User: The target is the ATP synthase epsilon chain from Rickettsiales.

Target sequence: MSNTILVKIILPAQMILETEADMVNIPGSDGMFGVLPGHAKLTSGIDIGVITLVSRDFEQRYFVYGGVAQVTGEELNIITEFAVDLDKTNKVNVLDNITNLKSDLSDEEVGSVEANIIAGQIERYETLLKFI

Starting binder: NKEIDRILKETRDEKALVQGRLKGAQKALKKAEKDGSPDGDLRVLRKLVKMYKHRIAELNYDLKKWGRKKKKAQ

Backbone model:
Amino acid sequence: MSNTILVKIILPAQMILETEADMVNIPGSDGMFGVLPGHAKLTSGIDIGVITLVSRDFEQRYFVYGGVAQVTGEELNIITEFAVDLDKTNKVNVLDNITNLKSDLSDEEVGSVEANIIAGQIERYETLLKFI
Amino acid sequence: NKEIDRILKETRDEKALVQGRLKGAQKALKKAEKDGSPDGDLRVLRKLVKMYKHRIAELNYDLKKWGRKKKKAQ
């Protein structure tokens, strides 16, 4: 039996993390749950929240804005549209992103497809702020 | 303006990649529906399809935004 699980965080166009962990805590749709090596196959929705990868000497924390978790054999795949490493996130940069997005929103007609897209992006960053 | 052209190219390249992933997810969903897969599996595949479609909409907006900036800079 392997002592680790291979964790992948996958955005629509790229994988942003591929690493081994001793255990992963996931904000599942039905509540927080942990994945250990040898965990049964599972597919679950992910709520907005923090995925914590636990290793012998450290933790890694990723904010996710929803998604899907798949446990397949000895791998855990986390598929999401938005993921941010909380240990590398600067609050000032997030606020700057929100400011720029609000400026972009002001250039679009209220109720347009473009305005709705920008509003969703703002909501993601504003939600992220609650975790940093 | 070379920076704007670079951004537009990268955005088009990402859109093409995500379009390919969407086609794959749609094919997988159609097969799973025909095979009578469990409801949980179907729900995940539908979420993946929705996720890829949403990303493409975002990339289409990015192309419009940077296209406007290119015209303004000329």
């Amino acid at each position: 039996m392997s002592n680790t699980i291979l964790v992948k965080i996958i955005l629509p166009a790229q994988m942003i993390l591929e690493t081994e962990a001793d255990m992963v805590n996931i904000p599942g749709s039905d509540g927080m749950f942990g994945v250990l090596p040898g965990h049964a196959k599972l597919t679950s929705g992910i709520d907005i929240g923090v995925i914590t990868l636990v290793s012998r000497d450290f933790e890694q924390r990723y904010f996710v804005y929803g998604g899907v978790a798949q446990v397949t054999g000895e791998e855990l795949n986390i598929i999401t549209e938005f993921a941010v490493d909380l240990d590398k996130t600067n609050k000032v940069n997030v606020l700057d992103n929100i400011t720029n997005l609000k400026s972009d929103l002001s250039d679009e007609e209220v109720g347009s497809v473009e305005a709705n897209i920008i509003a969703g992006q703002i909501e993601r960053y504003e939600t992220l702020l609650k975790f940093i | 303006n070379k920076e704007i052209d670079r951004i537009l190219k990268e955005t088009r390249d990402e859109k093409a990649l995500v379009q390919g992933r969407l086609k794959g997810a749609q094919k997988a969903l159609k097969k799973a529906e025909k095979d009578g897969s469990p409801d949980g599996d179907l729900r995940v595949l539908r979420k993946l399809v929705k996720m890829y479609k949403h990303r493409i909409a975002e990339l289409n907006y990015d192309l419009k935004k940077w296209g406007r900036k290119k015209k303004k800079a000329q």

Advisor: All structures and outcomes here come from computation, with nothing measured experimentally.

User: What does Arg43Phe/Leu48Lys do to the binder?

Advisor: Predicted binding improves, and this variant becomes the reference. In the second helix, Arg43 has no stable contact, whereas phenylalanine lies against the target's strand residues Thr43, Gly45 and Val68. Lys48 retains leucine's contact with target Ile79. A flat ring covering small side chains plausibly helps, though the substitutions aren't separated.

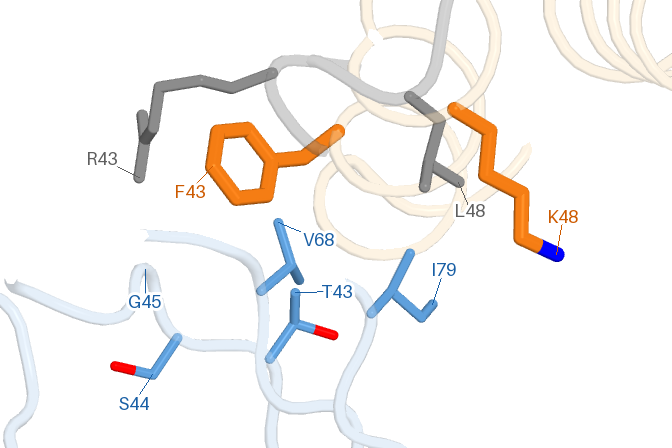
Arg43Phe/Leu48Lys near target Thr43, Gly45, Val68 and Ile79, with old side chains gray, new ones orange and target residues blue. Each close-up shows one of several predicted models, with close polar atoms joined by dashes; only those that persist from model to model count as bonds in the text.

User: What about Phe43Ile/Glu58Ser/Tyr61Lys?

Advisor: It ranks worse than the reference. Ile43 keeps only target Thr43, and Ser58 loses the salt bridge to target Arg124. Lys61 still lies along the target's helix, trading Glu108 for Ile117. Lost ring coverage or charge pairing could be responsible.

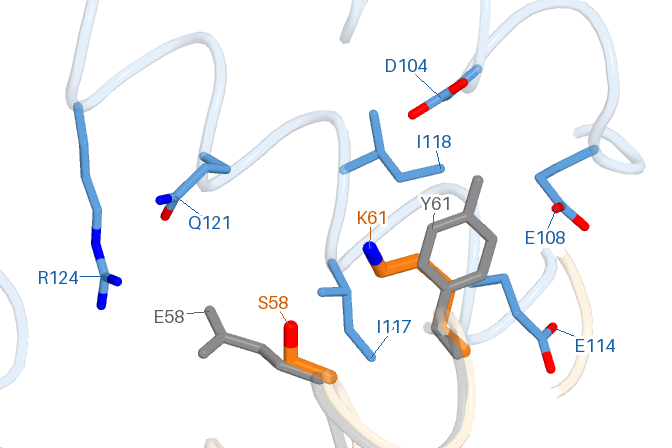
Tyr61Lys and Glu58Ser near target Glu114, Ile117, Ile118 and Arg124.

User: And Met51Trp/Glu58Asp?

Advisor: This is a predicted loss. Trp51 adds target Gly67 and Val68 to methionine's Ile79, Thr80 and Glu81. The shorter Asp58 keeps the Arg124 bridge and hydrogen-bonds to target Gln121, but leaves Ile117. Binder Phe43 also loses target Thr43, so the bulkier ring may disturb the fit.

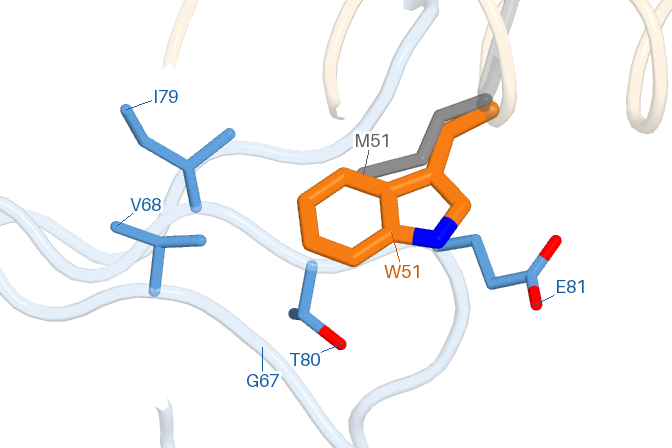
Met51Trp beside target Gly67, Val68, Ile79, Thr80 and Glu81.

User: How does Arg21Val/Lys47Arg fare?

Advisor: It is much less likely to bind, by the model. Arg21, in the binder's first helix, hydrogen-bonds to the backbone of target loop residues Pro12 and Ala13; valine cannot, and only grazes Pro12. Arg47 keeps lysine's packing and adds a hydrogen bond to the target's Gly67 backbone, which makes valine the likelier cause.

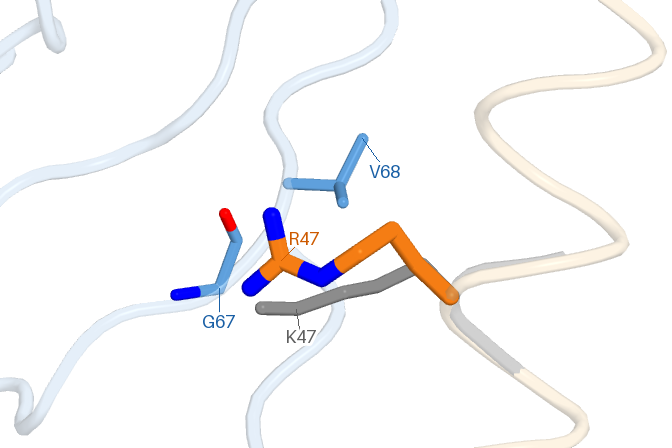
Lys47Arg beside target Gly67 and Val68.

User: What happens with Tyr52Glu/Lys64Thr?

Advisor: Predicted binding falls sharply, and the model cannot place the binder reliably. In the reference, Tyr52 rests on target Pro12 and Lys64 pairs with target Glu114. Putting a charge beside proline's nonpolar ring could hurt, as could removing the salt bridge.

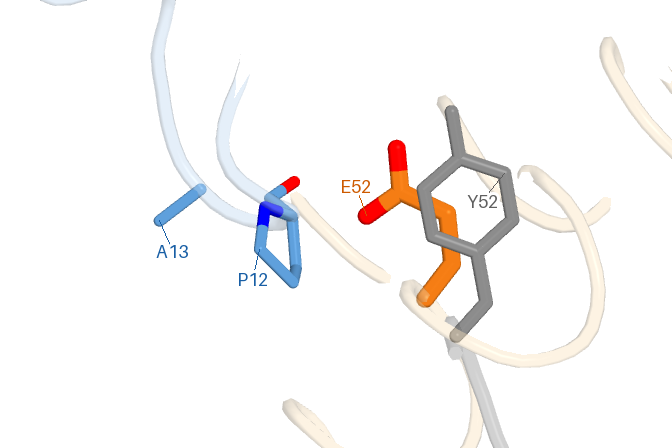
Tyr52Glu with target Pro12 and Ala13.

User: And Arg21Trp/His54Asn?

Advisor: It ranks far worse. Trp21 packs against the target's Pro12 and Ala13 without arginine's backbone bonds, while Asn54 preserves histidine's hydrogen bond to target Glu81. Binder Leu17 and Val18 lose Ala13, and Lys48 loses target Ile79, suggesting that the large ring displaces its neighbors.

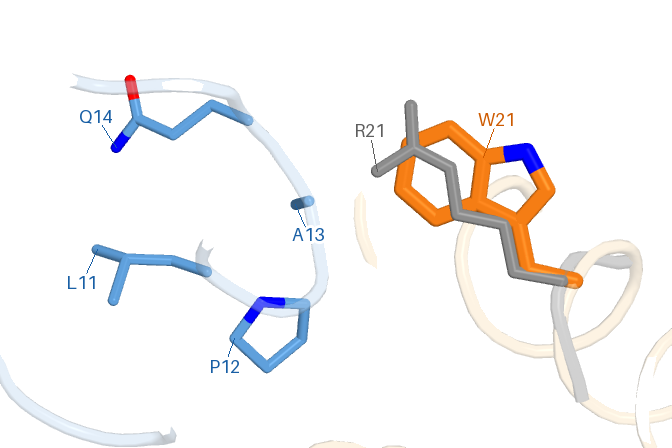
Arg21Trp beside the target's Leu11, Pro12, Ala13 and Gln14.

User: What comes of Lys48Gly/Tyr61Trp?

Advisor: Predicted binding is reduced. Trp61 extends tyrosine's footprint to target Asp104 and Ile117, but Gly48 has no side chain to reach Ile79. Glycine also tends to destabilize helices, which may outweigh the broader packing.

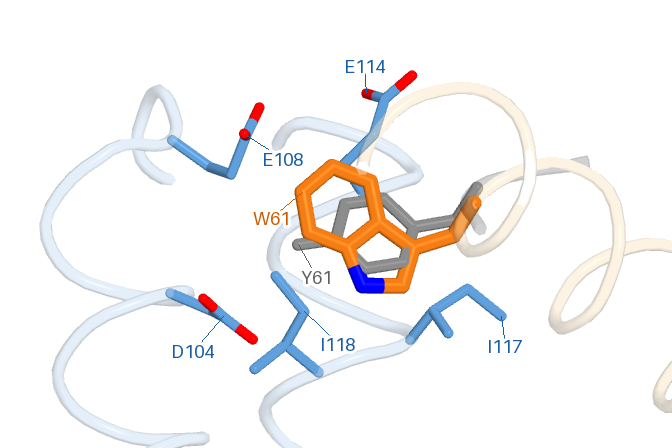
Tyr61Trp near target Asp104, Glu108, Glu114, Ile117 and Ile118.

User: How about Arg21Leu/Val44Pro/Tyr61Asn?

Advisor: The predicted loss is large, with no dependable binding pose. Leucine cannot make Arg21's side-chain hydrogen bonds, asparagine lacks the ring that Tyr61 lays on target Glu108, Glu114 and Ile118, and proline may distort the second helix. Their shares cannot be told apart.

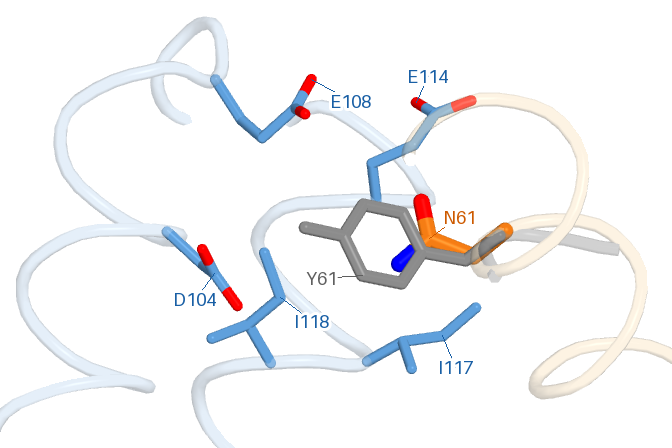
Tyr61Asn, with the variant laid onto the earlier design's pose, near target Glu108, Glu114 and Ile118.

User: What does Phe43Arg/Lys47Gly/Glu58Arg give?

Advisor: A variant less likely to bind, by the model. Arg43 gives up target Gly45 and Val68, while Gly47 leaves Gly67 and only brushes Val68, thinning the cover over these strands. Arg58 still meets target Ile117, but replaces Arg124's acidic partner with a like charge, which is probably unfavorable.

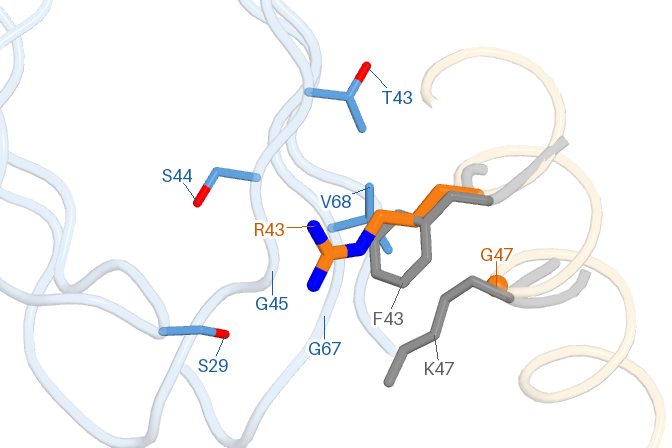
Phe43Arg and Lys47Gly near target Thr43, Gly45, Gly67 and Val68.

User: And Arg21Lys/Phe43Tyr?

Advisor: Predicted binding is essentially unchanged, and the reference stays. Tyr43 covers the same target residues as phenylalanine, so its hydroxyl seems tolerated. Lys21 keeps the backbone hydrogen bond to target Pro12 but loses Ala13, which suggests that this contact is dispensable.

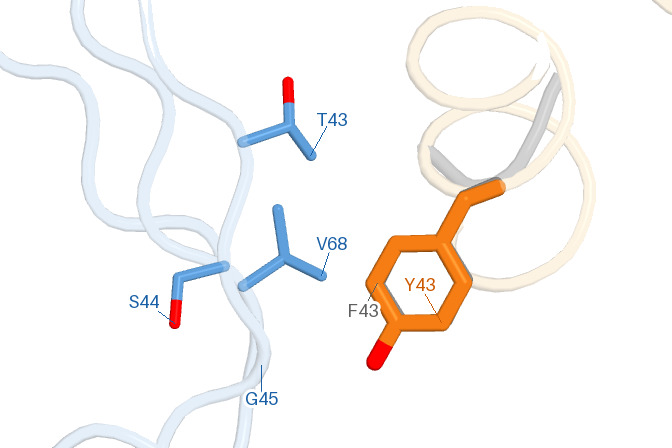
Phe43Tyr beside target Thr43, Ser44, Gly45 and Val68.

User: Where does Val44Lys/His54Phe/Lys65Arg land?

Advisor: It ranks far worse. Where valine only skims the target, Lys44 hydrogen-bonds to Gln70 and packs against Ile79. Arg65 preserves the salt bridge to target Asp104. Phe54, however, cannot hydrogen-bond to target Glu81 and nearly loses touch with it. That may be the cost, although Lys44 could also fit poorly.

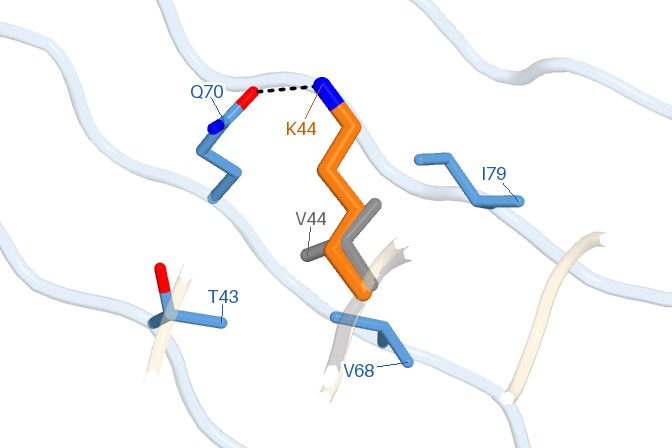
Val44Lys near target Thr43, Val68, Gln70 and Ile79.

User: What about Glu14Gly/Tyr61Phe?

Advisor: It brings a predicted loss. Phe61 keeps tyrosine's packing partners, but Gly14 no longer reaches target Ala13. Binder Arg21 loses its bond to Ala13 too, and Phe43 loses target Thr43. Glycine may loosen the first helix, though the missing hydroxyl could also matter.

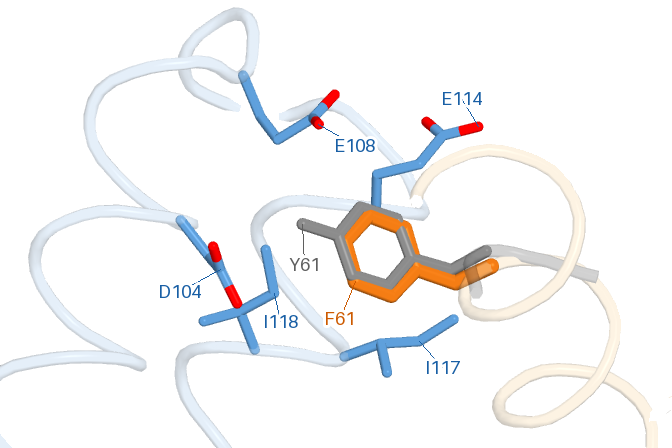
Tyr61Phe near target Glu108, Glu114 and Ile118.

User: And Glu14Phe/Val44Ala/Ala57Gly?

Advisor: Predicted binding is greatly reduced. Phe14 makes only glancing contact with target Ala13, and binder Arg21 and Phe43 slip as in the previous variant. Positions 44 and 57 hardly meet the target before or after. These modest changes don't explain so large a drop; glycine weakening the second helix is one possibility.

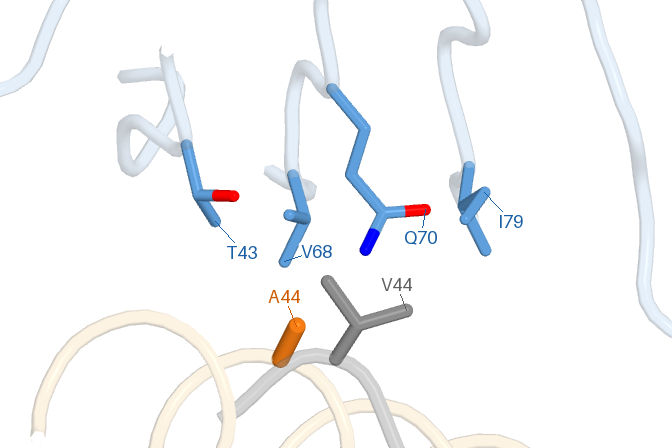
Val44Ala near target Thr43, Val68, Gln70 and Ile79.

User: How does Tyr52Pro/Tyr61Phe/Lys65Leu compare?

Advisor: It ranks worse. Pro52 still touches target Pro12 but may strain the binder's helix, and Phe61 trades target Glu108 for Ile117. Leu65 lies against target Asp104 without lysine's salt bridge, probably a poor match for an acidic group.

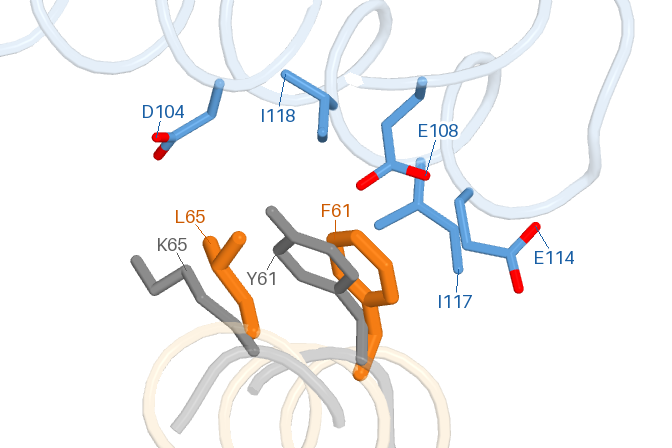
Tyr61Phe and Lys65Leu near target Asp104, Glu108, Glu114, Ile117 and Ile118.

User: What follows from Lys47Leu/Glu58Asp/Lys64Arg?

Advisor: Binding is less likely, by the model. Leu47 and Arg64 retain their predecessors' contacts. Asp58 again hydrogen-bonds to target Gln121, this time without bridging to Arg124, and binder Phe43 and Lys48 both lose some packing. Glutamate's extra length may hold the charge pair more reliably.

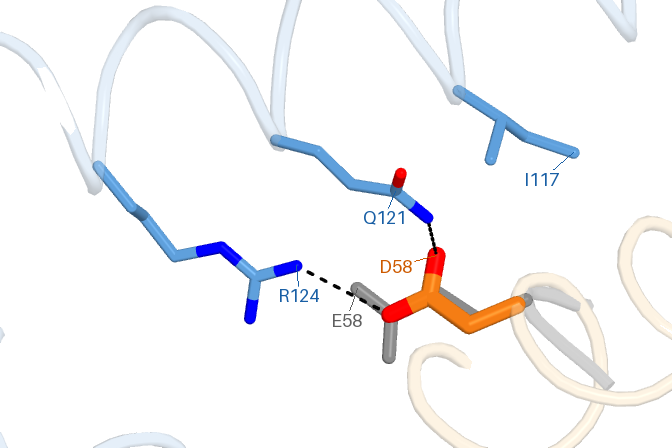
Glu58Asp near target Ile117, Gln121 and Arg124.

User: And Thr11Leu/Arg21His/Lys47Tyr?

Advisor: This is a predicted gain, and it becomes the reference. Tyr47 keeps target Gly67 and Val68 and spreads onto Ile79 and Thr80. Binder position 11 has no lasting contact either way. His21 only grazes target Pro12, so arginine's backbone bonds are not essential, and Glu58 leaves Ile117 while still pairing with Arg124. Tyrosine's wider cover of the strands is the likeliest benefit, though no variant isolates it.

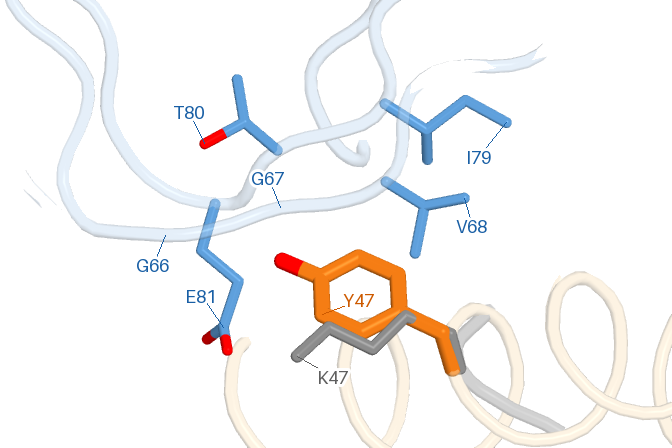
Lys47Tyr near target Gly67, Val68, Ile79 and Thr80.

User: Which design is best overall?

Advisor: That last variant, which carries Thr11Leu/Arg21His/Arg43Phe/Lys47Tyr/Leu48Lys. It ranks far better than the start, and its interface is predicted with confidence.

Final binder: NKEIDRILKELRDEKALVQGHLKGAQKALKKAEKDGSPDGDLFVLRYKVKMYKHRIAELNYDLKKWGRKKKKAQ

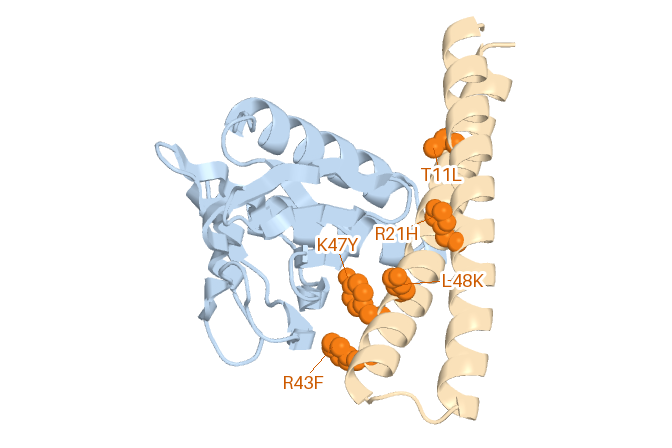
The whole final complex, with the target pale blue, the binder pale orange and side chains that differ from the start as orange spheres.

User: What does this target want from a binder?

Advisor: The predictions favor aromatic rings over its strands: phenylalanine or tyrosine at binder position 43 against target Thr43, Gly45 and Val68, and tyrosine at 47 reaching Ile79 and Thr80. Binder Lys48 and Met51 also cover Ile79. The target's Pro12 and Ala13 loop takes packing from binder Glu14, Leu17, Val18, Met51, Tyr52 and Arg55.

Elsewhere they favor polar and charge matching. Binder His54 hydrogen-bonds to target Glu81, and Glu58 pairs with Arg124. Binder Lys64, Lys65 and Arg68 meet the acidic Glu114, Asp104 and Glu108, respectively, while Tyr61 lies against the target's helix.

They disfavor glycine or proline in the binder's helices, broken salt bridges, and replacing Val44, His54 or Tyr61. Position 21 seems to accept arginine, lysine or histidine, while variants with valine, leucine or tryptophan there rank far worse. Added contacts alone do not ensure a predicted gain, and because every variant combines substitutions, each single-position preference remains an inference.